A leucine on a helix, just after an aspartate and a serine, stood out in the site on this target, a bacterial carrier domain-containing protein. Around it lay a small nonpolar patch bordered by acidic side chains. The binder was a minibinder of 92 residues. Nothing described here was measured; every structure and every effect on binding was predicted.

Target sequence: MAQFTLDDLKQIMRTSAGVDESVDLDGDIAHVAFADLGYDSLAVLEMQSRISQDLGIEIPDDALEHMKTPAEAVAYVNARLQAVA

Starting binder: GAPEFMRILLAEAREAKARGAKLVFFRVVDSKGNHWRVAVDVSGERFLFQAKKRLPGEKRFEPAEAAETPEELAEILKDMGEVVRLTVEEYR

Predicted complex (target, then binder):
């Protein structure tokens, strides 16, 4: 069973636009809002687009309302992966 | 500067749309040391834009600004120096 992990998301977060170099993604960040990590809506949009392209799944434009934290994003992506499997 | 970048951006966005892309992202480093991020939503009948800037030496980007026309985007980008580095990514 393929799963998308928090570590997978952290890799994408480290390479996404709009994040300053000082954000510590190695800490316990799963339940910290993206905004509090320095990820604005533009950064999250790019991150969402990278996930969709890398995994070959479609993510609705309103998905940002369901992915306010890394944990929510991981859960959402896994739900999408299971739905298309 | 901004006029040159706007020309490149619009050409790239039109071609990306023709290839079936929905979003195009531009990363710019300019001669003043600014870092720019510009996104173009090409999925609709007209392009929609968001842009943000990080000043030299700063750790964070300023808040993104939205534009609904190329003229509005050009005003957001008016302080852009000469393009030193440009990368383009497109997403379906």
């Amino acid at each position: 069973m393929a799963q998308f992990t928090l570590d997978d998301l952290k890799q994408i977060m480290r390479t996404s636009a709009g994040v300053d170099e000082s954000v510590d993604l190695d800490g316990d960040i799963a339940h910290v809002a993206f905004a509090d990590l320095g990820y604005d809506s533009l950064a999250v949009l790019e991150m969402q687009s990278r996930i969709s392209q890398d995994l070959g799944i479609e993510i609705p434009d309103d998905a940002l309302e369901h992915m306010k934290t890394p944990a929510e994003a991981v859960a959402y992506v896994n739900a999408r992966l299971q739905a298309v499997a | 500067g901004a006029p040159e970048f706007m020309r490149i951006l619009l050409a790239e966005a039109r071609e990306a749309k023709a290839r079936g892309a929905k979003l195009v992202f531009f990363r710019v480093v300019d001669s003043k040391g600014n870092h720019w991020r510009v996104a173009v939503d090409v999925s609709g009948e007209r392009f929609l834009f968001q842009a943000k800037k990080r000043l030299p030496g700063e750790k964070r980007f300023e808040p993104a600004e939205a534009a609904e026309t190329p003229e509005e985007l050009a005003e957001i980008l008016k302080d852009m120096g000469e393009v030193v580095r440009l990368t383009v990514e497109e997403y379906r």

In the starting model, the binder laid its sheet against the target. Binder Phe25 covered target Leu42, Leu45 and Glu46, while binder Tyr91 hydrogen-bonded to that same glutamate. Binder Arg27, Lys52 and Arg60 formed salt bridges with target Glu46, Asp40 and Asp20, respectively. All mutations were in the binder, and each variant was made from the best design up to that point, called the parent sequence.

The first variant combined Phe25 to Lys, Ala64 to Thr and Arg92 to Tyr, which seemed to hurt predicted binding badly. Phe25 and Ala64 had both rested on target Leu42, whereas Arg92 had only grazed target Gln53. No reliable complex emerged. A charge placed over the target's leucines was a plausible cause, though the mutations were not tested separately.

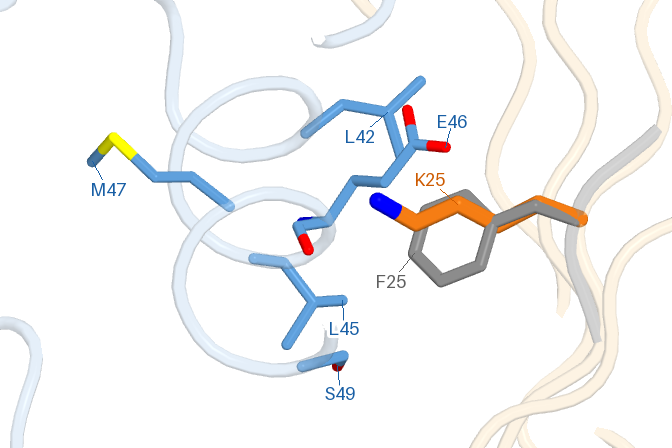
Phe25 to Lys is overlaid on the parent pose near target Leu42, Leu45 and Glu46, with the old side chain gray, the new one orange and target residues blue. These views use one predicted model apiece and draw its polar contacts as dashes; the description keeps to bonds found in a majority of the models.

Predicted affinity went down for the variant with Phe25 to Gly, Arg60 to Lys and Tyr91 to Phe. The binder could not be placed with confidence. Glycine removed the ring that had covered the target's leucines, and Phe91 lacked the hydroxyl for a hydrogen bond to target Glu46. Either loss could have mattered.

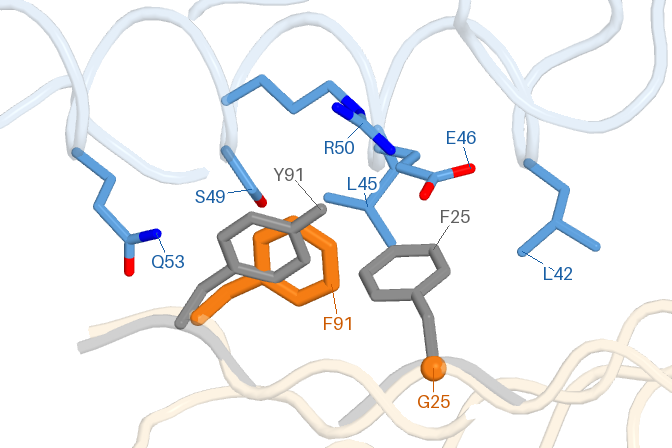
Tyr91 to Phe and Phe25 to Gly are overlaid on the parent pose beside target Leu42, Leu45, Glu46 and Arg50.

When Phe25 to Ile, Gln50 to Phe and Tyr91 to Ala were introduced into the parent sequence, modelled binding was greatly weakened. Tyr91 had lain along target Glu46, Ser49, Arg50 and Gln53, a stretch of helix that alanine could hardly cover. Phe50 may also have crowded target Leu42, but there was no dependable structure to confirm this.

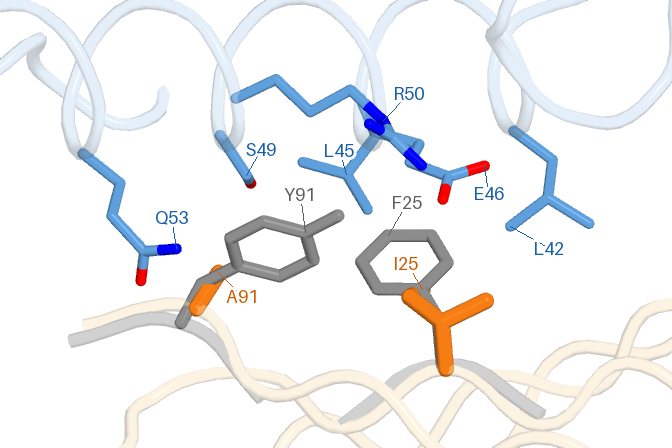
Tyr91 to Ala and Phe25 to Ile are overlaid on the parent pose by target Leu42, Glu46, Ser49 and Gln53.

The computed effect of Arg27 to Trp, Lys52 to Tyr and Glu90 to Asn was unfavorable for binding. Bulky neutral rings replaced the salt-bridge partners of target Glu46 and Asp40, while Glu90 had scarcely reached the target. The docking became uncertain, so added bulk could not be told apart from lost charge.

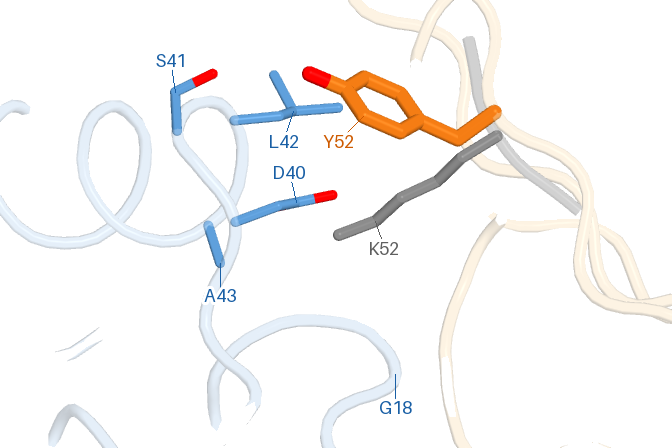
Lys52 to Tyr is shown with target Gly18, Asp40 and Leu42.

Phe25 to Asp, Arg37 to Gln and Lys59 to Arg gave a variant predicted to be much looser than the parent sequence. No convincing pose was found. Aspartate would have faced two target leucines and the like-charged target Glu46, probably a poor match on both counts. Arg37's packing on target Ala17 may have suffered too.

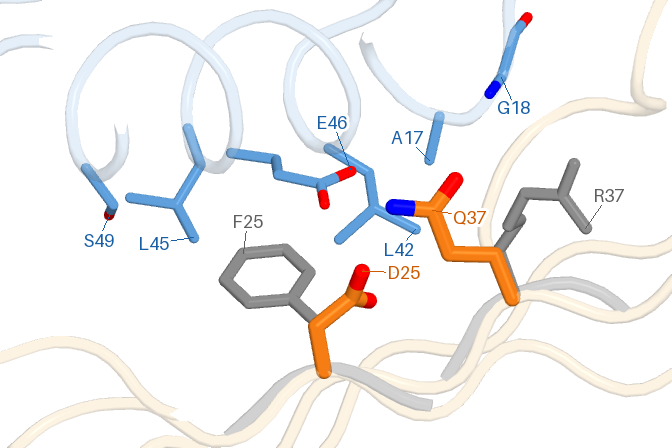
Phe25 to Asp and Arg37 to Gln are overlaid on the parent pose near target Ala17, Leu42, Leu45 and Glu46.

Phe25 to Ser, Arg60 to Pro and Ala64 to Leu left the design a weaker binder in the prediction. Serine offered little surface to the target's leucines, and proline could not replace Arg60's salt bridge to target Asp20. With the binder's placement unresolved, it was unclear whether Leu64 reached target Leu42.

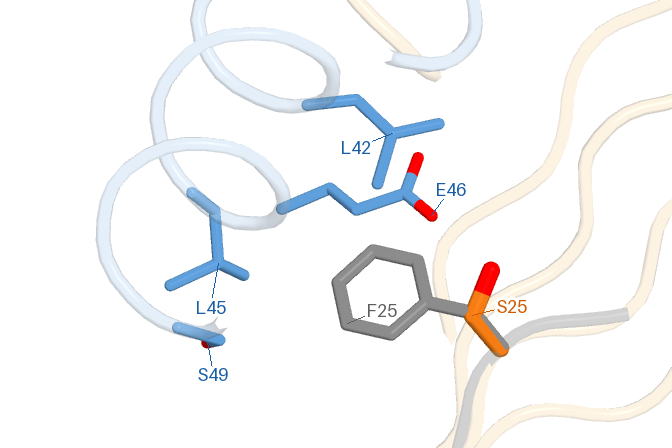
Phe25 to Ser is overlaid on the parent pose against target Leu42, Leu45 and Glu46.

Together, Phe25 to Trp, Ala64 to Met and Arg92 to Gln appeared to hurt computed binding. Two side chains that had touched target Leu42 grew while staying hydrophobic, yet no trustworthy complex resulted. Room around that leucine may have been limited.

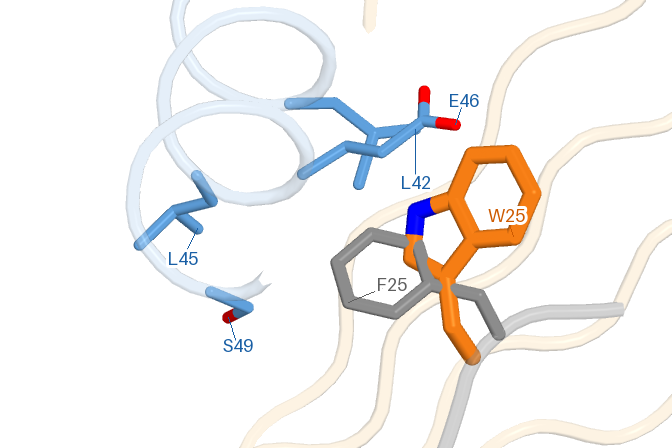
Phe25 to Trp is shown with target Leu42, Leu45, Glu46 and Ser49.

For the variant carrying Phe25 to Tyr, Ala39 to Leu and Tyr91 to Phe, predicted affinity fell. One ring gained a hydroxyl near the target's leucines, the other lost the hydroxyl suited to target Glu46, and position 39 grew beside target Leu42. The binding mode was left in doubt, and none of these could be singled out.

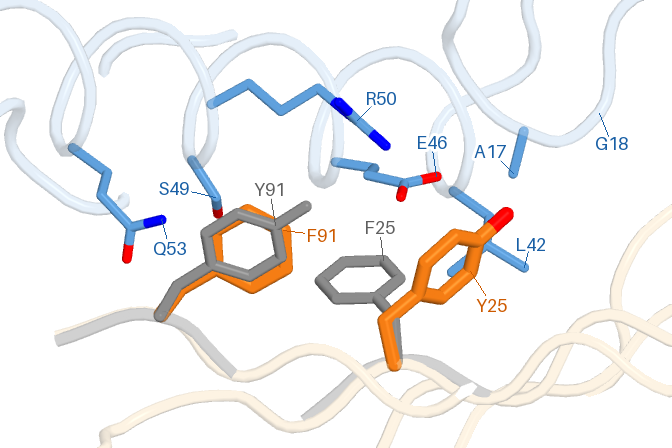
Tyr91 to Phe and Phe25 to Tyr are overlaid on the parent pose near target Leu42, Glu46, Ser49 and Arg50.

When Arg37 to His, Phe61 to Trp and Glu89 to Arg entered the parent sequence, modelled binding improved. His37 kept the contact with target Ala17, and also packed against target Gly18 and hydrogen-bonded to its backbone. Trp61 reached target Val19 as well as Gly18, and binder Lys52 gained its own bond to that glycine's backbone. This fuller hold on the target loop probably outweighed Arg89's nearness to the like-charged target Arg50 and the loss of binder Ala64's packing on target Leu42. All three mutations were carried forward.

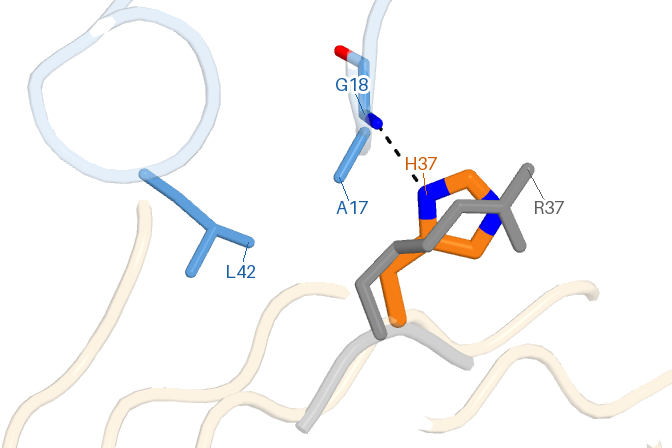
Arg37 to His is shown with target Ala17, Gly18 and Leu42.

The predicted effect of Phe25 to His, His37 to Ile and Lys52 to His was strongly unfavorable. Isoleucine could not reproduce His37's hydrogen bond to target Gly18, and a more polar ring at position 25 presumably suited the target's leucines less well. Lys52 had paired with target Asp40, but without a credible pose the role of its replacement was unknown.

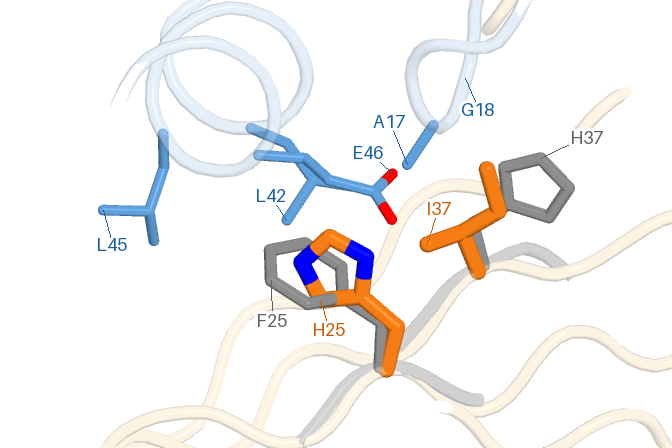
Phe25 to His and His37 to Ile are overlaid on the parent pose by target Ala17, Gly18, Leu42 and Leu45.

Leu23 to Val, Phe25 to Leu and Arg54 to Lys produced a variant expected to bind far more loosely than the parent sequence. Conservative as these mutations were, the binder found no well-defined position. Leu23 and Phe25 had both leaned on target Leu45, so shrinking them together may have left it poorly covered. Arg54 had only brushed target Asp20.

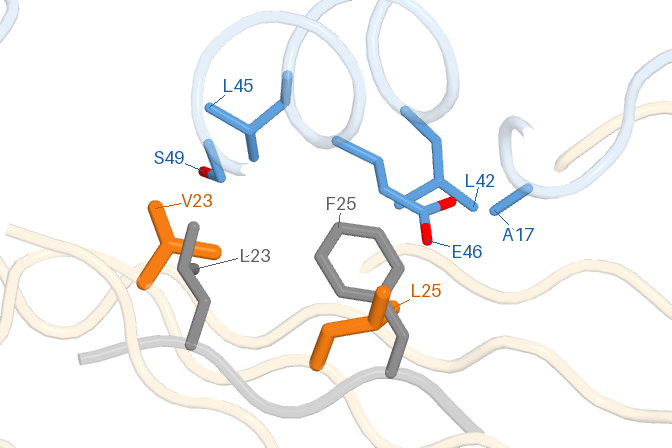
Phe25 to Leu and Leu23 to Val are shown with target Leu42, Leu45 and Glu46.

His37 to Phe, Lys52 to Asn and Lys59 to Glu made the design a much weaker predicted binder. Both side chains that had hydrogen-bonded to target Gly18 were replaced, and Glu59 brought negative charge to a position near target Asp20. These were possible causes only, since the modelled complex was unreliable.

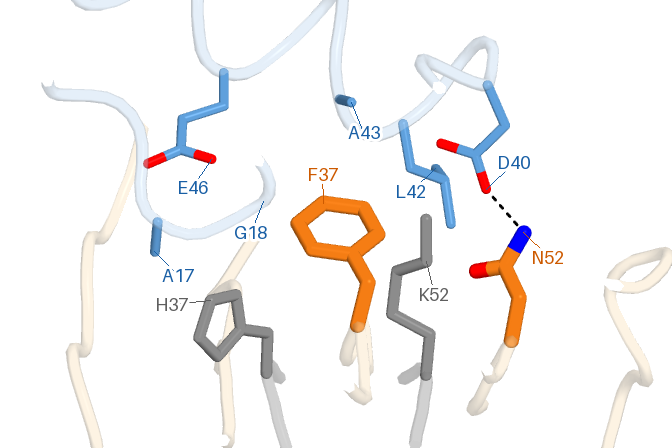
His37 to Phe and Lys52 to Asn are shown with target Ala17, Gly18, Asp40 and Leu42.

The combination of His37 to Phe, Trp61 to Met and Ala64 to Lys seemed to harm predicted binding. Phenylalanine lacked histidine's hydrogen-bonding nitrogens, and methionine lacked the broad face that had covered target Gly18 and Val19. The hold on that loop may have slipped, although no firm pose showed it.

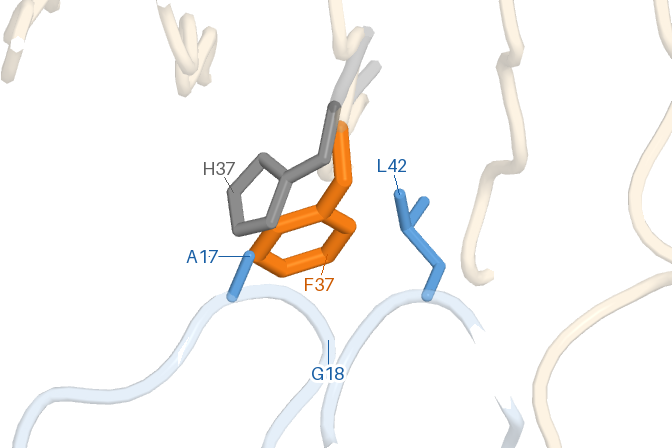
His37 to Phe is shown with target Ala17, Gly18 and Leu42.

With Leu23 to Lys, Val38 to Ile and Lys52 to Ala, predicted affinity rose sharply. Lys23 still packed against target Leu45 and added a salt bridge to target Asp61, as suits a long aliphatic chain with a charged tip. Ile38 only grazed target Leu42. Ala52 gave up the bonds to target Gly18 and Asp40, and the binder shifted.

In the new pose, binder His37 left target Ala17, hydrogen-bonded to target Asp40 and settled against target Leu42. Binder Arg27 moved its hydrogen bond from the backbone of target Thr15 to that of Ser16. Variants with Tyr, His or Asn at position 52 had all fared worse, so alanine's small size may have allowed the shift, but its share could not be separated from that of the other mutations. This variant became the parent sequence.

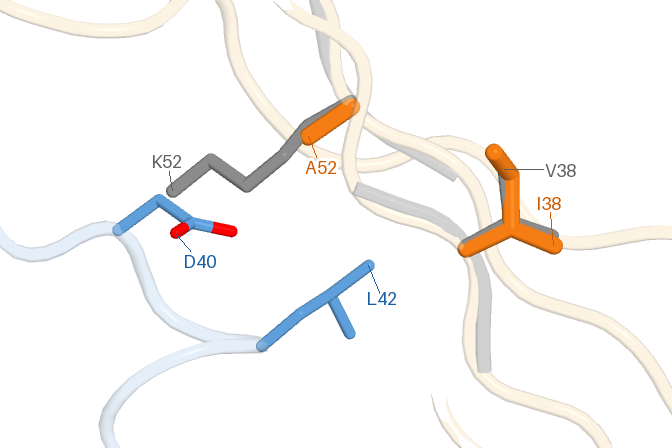
Lys52 to Ala and Val38 to Ile are shown near target Asp40 and Leu42, with the old binder laid onto the new pose.

Asp41 to Leu, Arg60 to Glu and Glu90 to Asp had an unfavorable effect on computed binding. In the shifted pose, Arg60 had rested on target Ala35 and paired with target Asp36, whereas Glu60 made no lasting contact. Binder Ala64 also lost the packing it had regained on target Leu42. Removing Asp41's charge from beside target Asp61 apparently did not compensate, and position 90 stayed marginal.

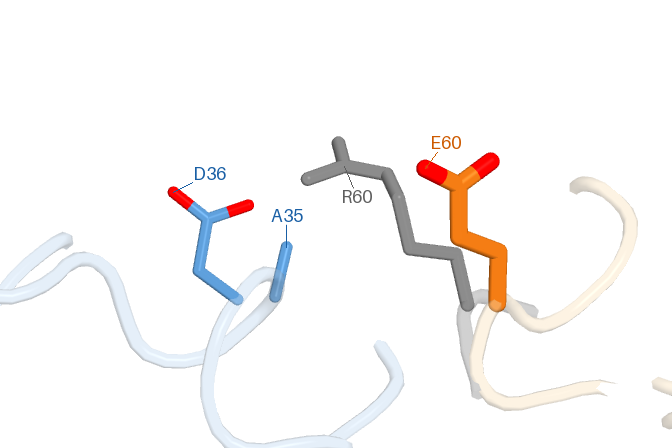
Arg60 to Glu is shown with target Ala35 and Asp36.

His35 to Ile, His37 to Arg and Gln50 to Arg yielded a variant predicted to be looser than the parent sequence. His37 had hydrogen-bonded to target Asp40, Glu46 and the backbone of Ala43. Arg37 formed a salt bridge with target Asp40 and reached the backbone of target Ala17, but binder Arg27 lost its bonds to target Ser16 and Glu46. The longer side chain may have unsettled its like-charged neighbor. Binder position 50 stayed on target Leu42, and position 35 remained peripheral.

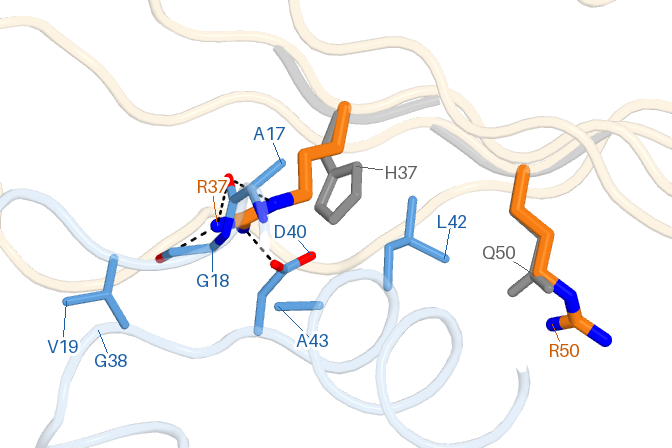
His37 to Arg and Gln50 to Arg are shown with target Ala17, Asp40, Leu42 and Ala43.

When Arg27 to Ser, His37 to Phe and Arg85 to Met were put into the parent sequence, modelled binding was severely weakened. Ser27 and Phe37 both touched target Ala17, and the ring still lay on target Leu42 and Ala43, but the polar bonds of both positions vanished. Met85 lost Arg85's contact with target Val19 and its salt bridge to target Asp20. Packing alone seemed a poor substitute for partners to the target's carboxylates.

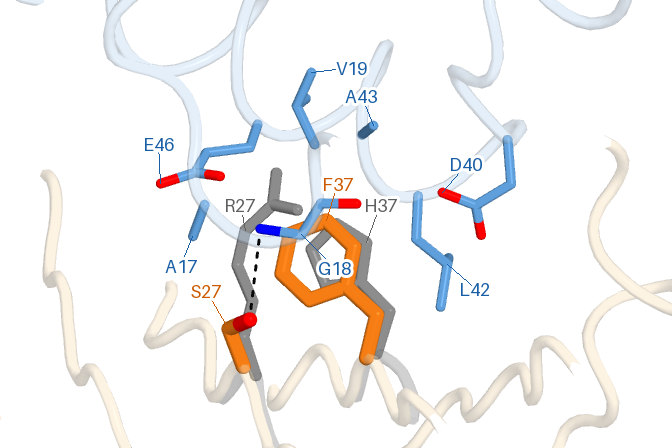
His37 to Phe and Arg27 to Ser are shown with target Ala17, Asp40, Leu42 and Glu46.

His37 to Gln, Gln50 to Met and Trp61 to Phe left a binder with weaker predicted affinity. Gln37 and Met50 both contacted target Leu42, but glutamine made none of histidine's hydrogen bonds. Phe61 stayed against target Asp40 while losing tryptophan's bond to the backbone of target Gly38, and binder Lys59 let go of target Asp36 and Leu37. The missing hydrogen bonds were a likely cause.

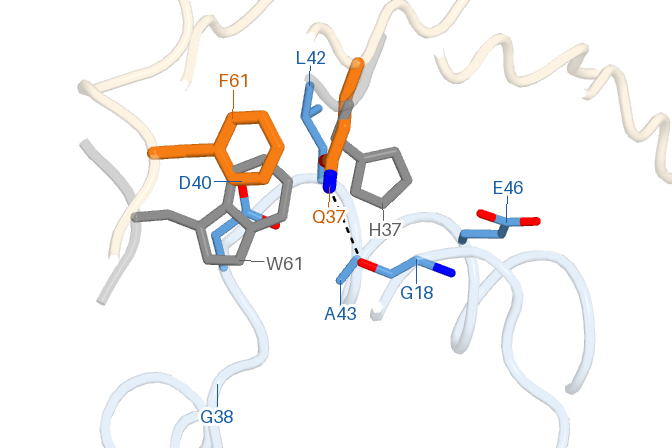
His37 to Gln and Trp61 to Phe are shown with target Gly38, Asp40, Leu42 and Glu46.

The best design overall was the variant that added Leu23 to Lys, Val38 to Ile and Lys52 to Ala on top of Arg37 to His, Phe61 to Trp and Glu89 to Arg. It was predicted to bind far better than the starting binder, with a confidently modelled interface.

Final binder: GAPEFMRILLAEAREAKARGAKKVFFRVVDSKGNHWHIAVDVSGERFLFQAAKRLPGEKRWEPAEAAETPEELAEILKDMGEVVRLTVREYR

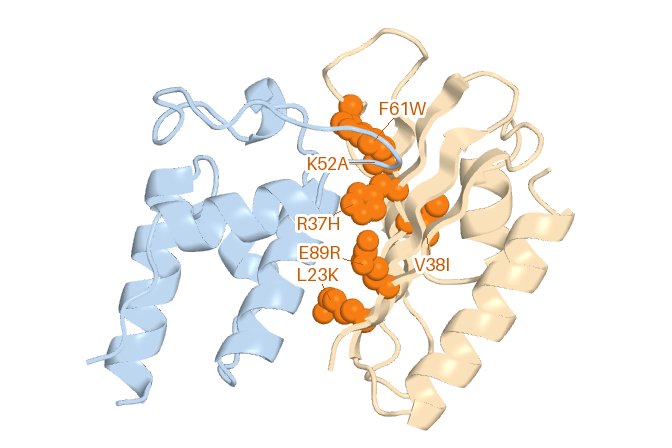
The whole final complex is shown with the target pale blue, the binder pale orange and the side chains that differ from the start as orange spheres.

The predictions favored a binder that covered the target's leucines and supplied polar partners to the acidic residues around them. On the target helix, that meant binder Phe25 against target Leu45 and Glu46, and binder Tyr91 hydrogen-bonded to the same glutamate. Every variant that replaced either ring fared worse, though always in company with other mutations. At binder position 37 they favored histidine, which packed on target Leu42 and Ala43 while bonding to target Asp40 and Glu46. The best pose also had a small alanine at position 52 and a tryptophan at position 61, able both to pack and to donate a hydrogen bond.

Around this core, the models favored long, positive side chains: binder Lys23, Arg27, Arg60 and Arg85 paired with target Asp61, Glu46, Asp36 and Asp20, respectively. They argued against smaller, larger or polar replacements for Phe25, nonpolar or longer residues at position 37, and acidic residues in the binder loop at positions 59 and 60. They also disfavored trading polar bonds for packing alone. The salt bridge from binder Lys52 was dispensable in a variant where binder His37 took over as the partner of target Asp40.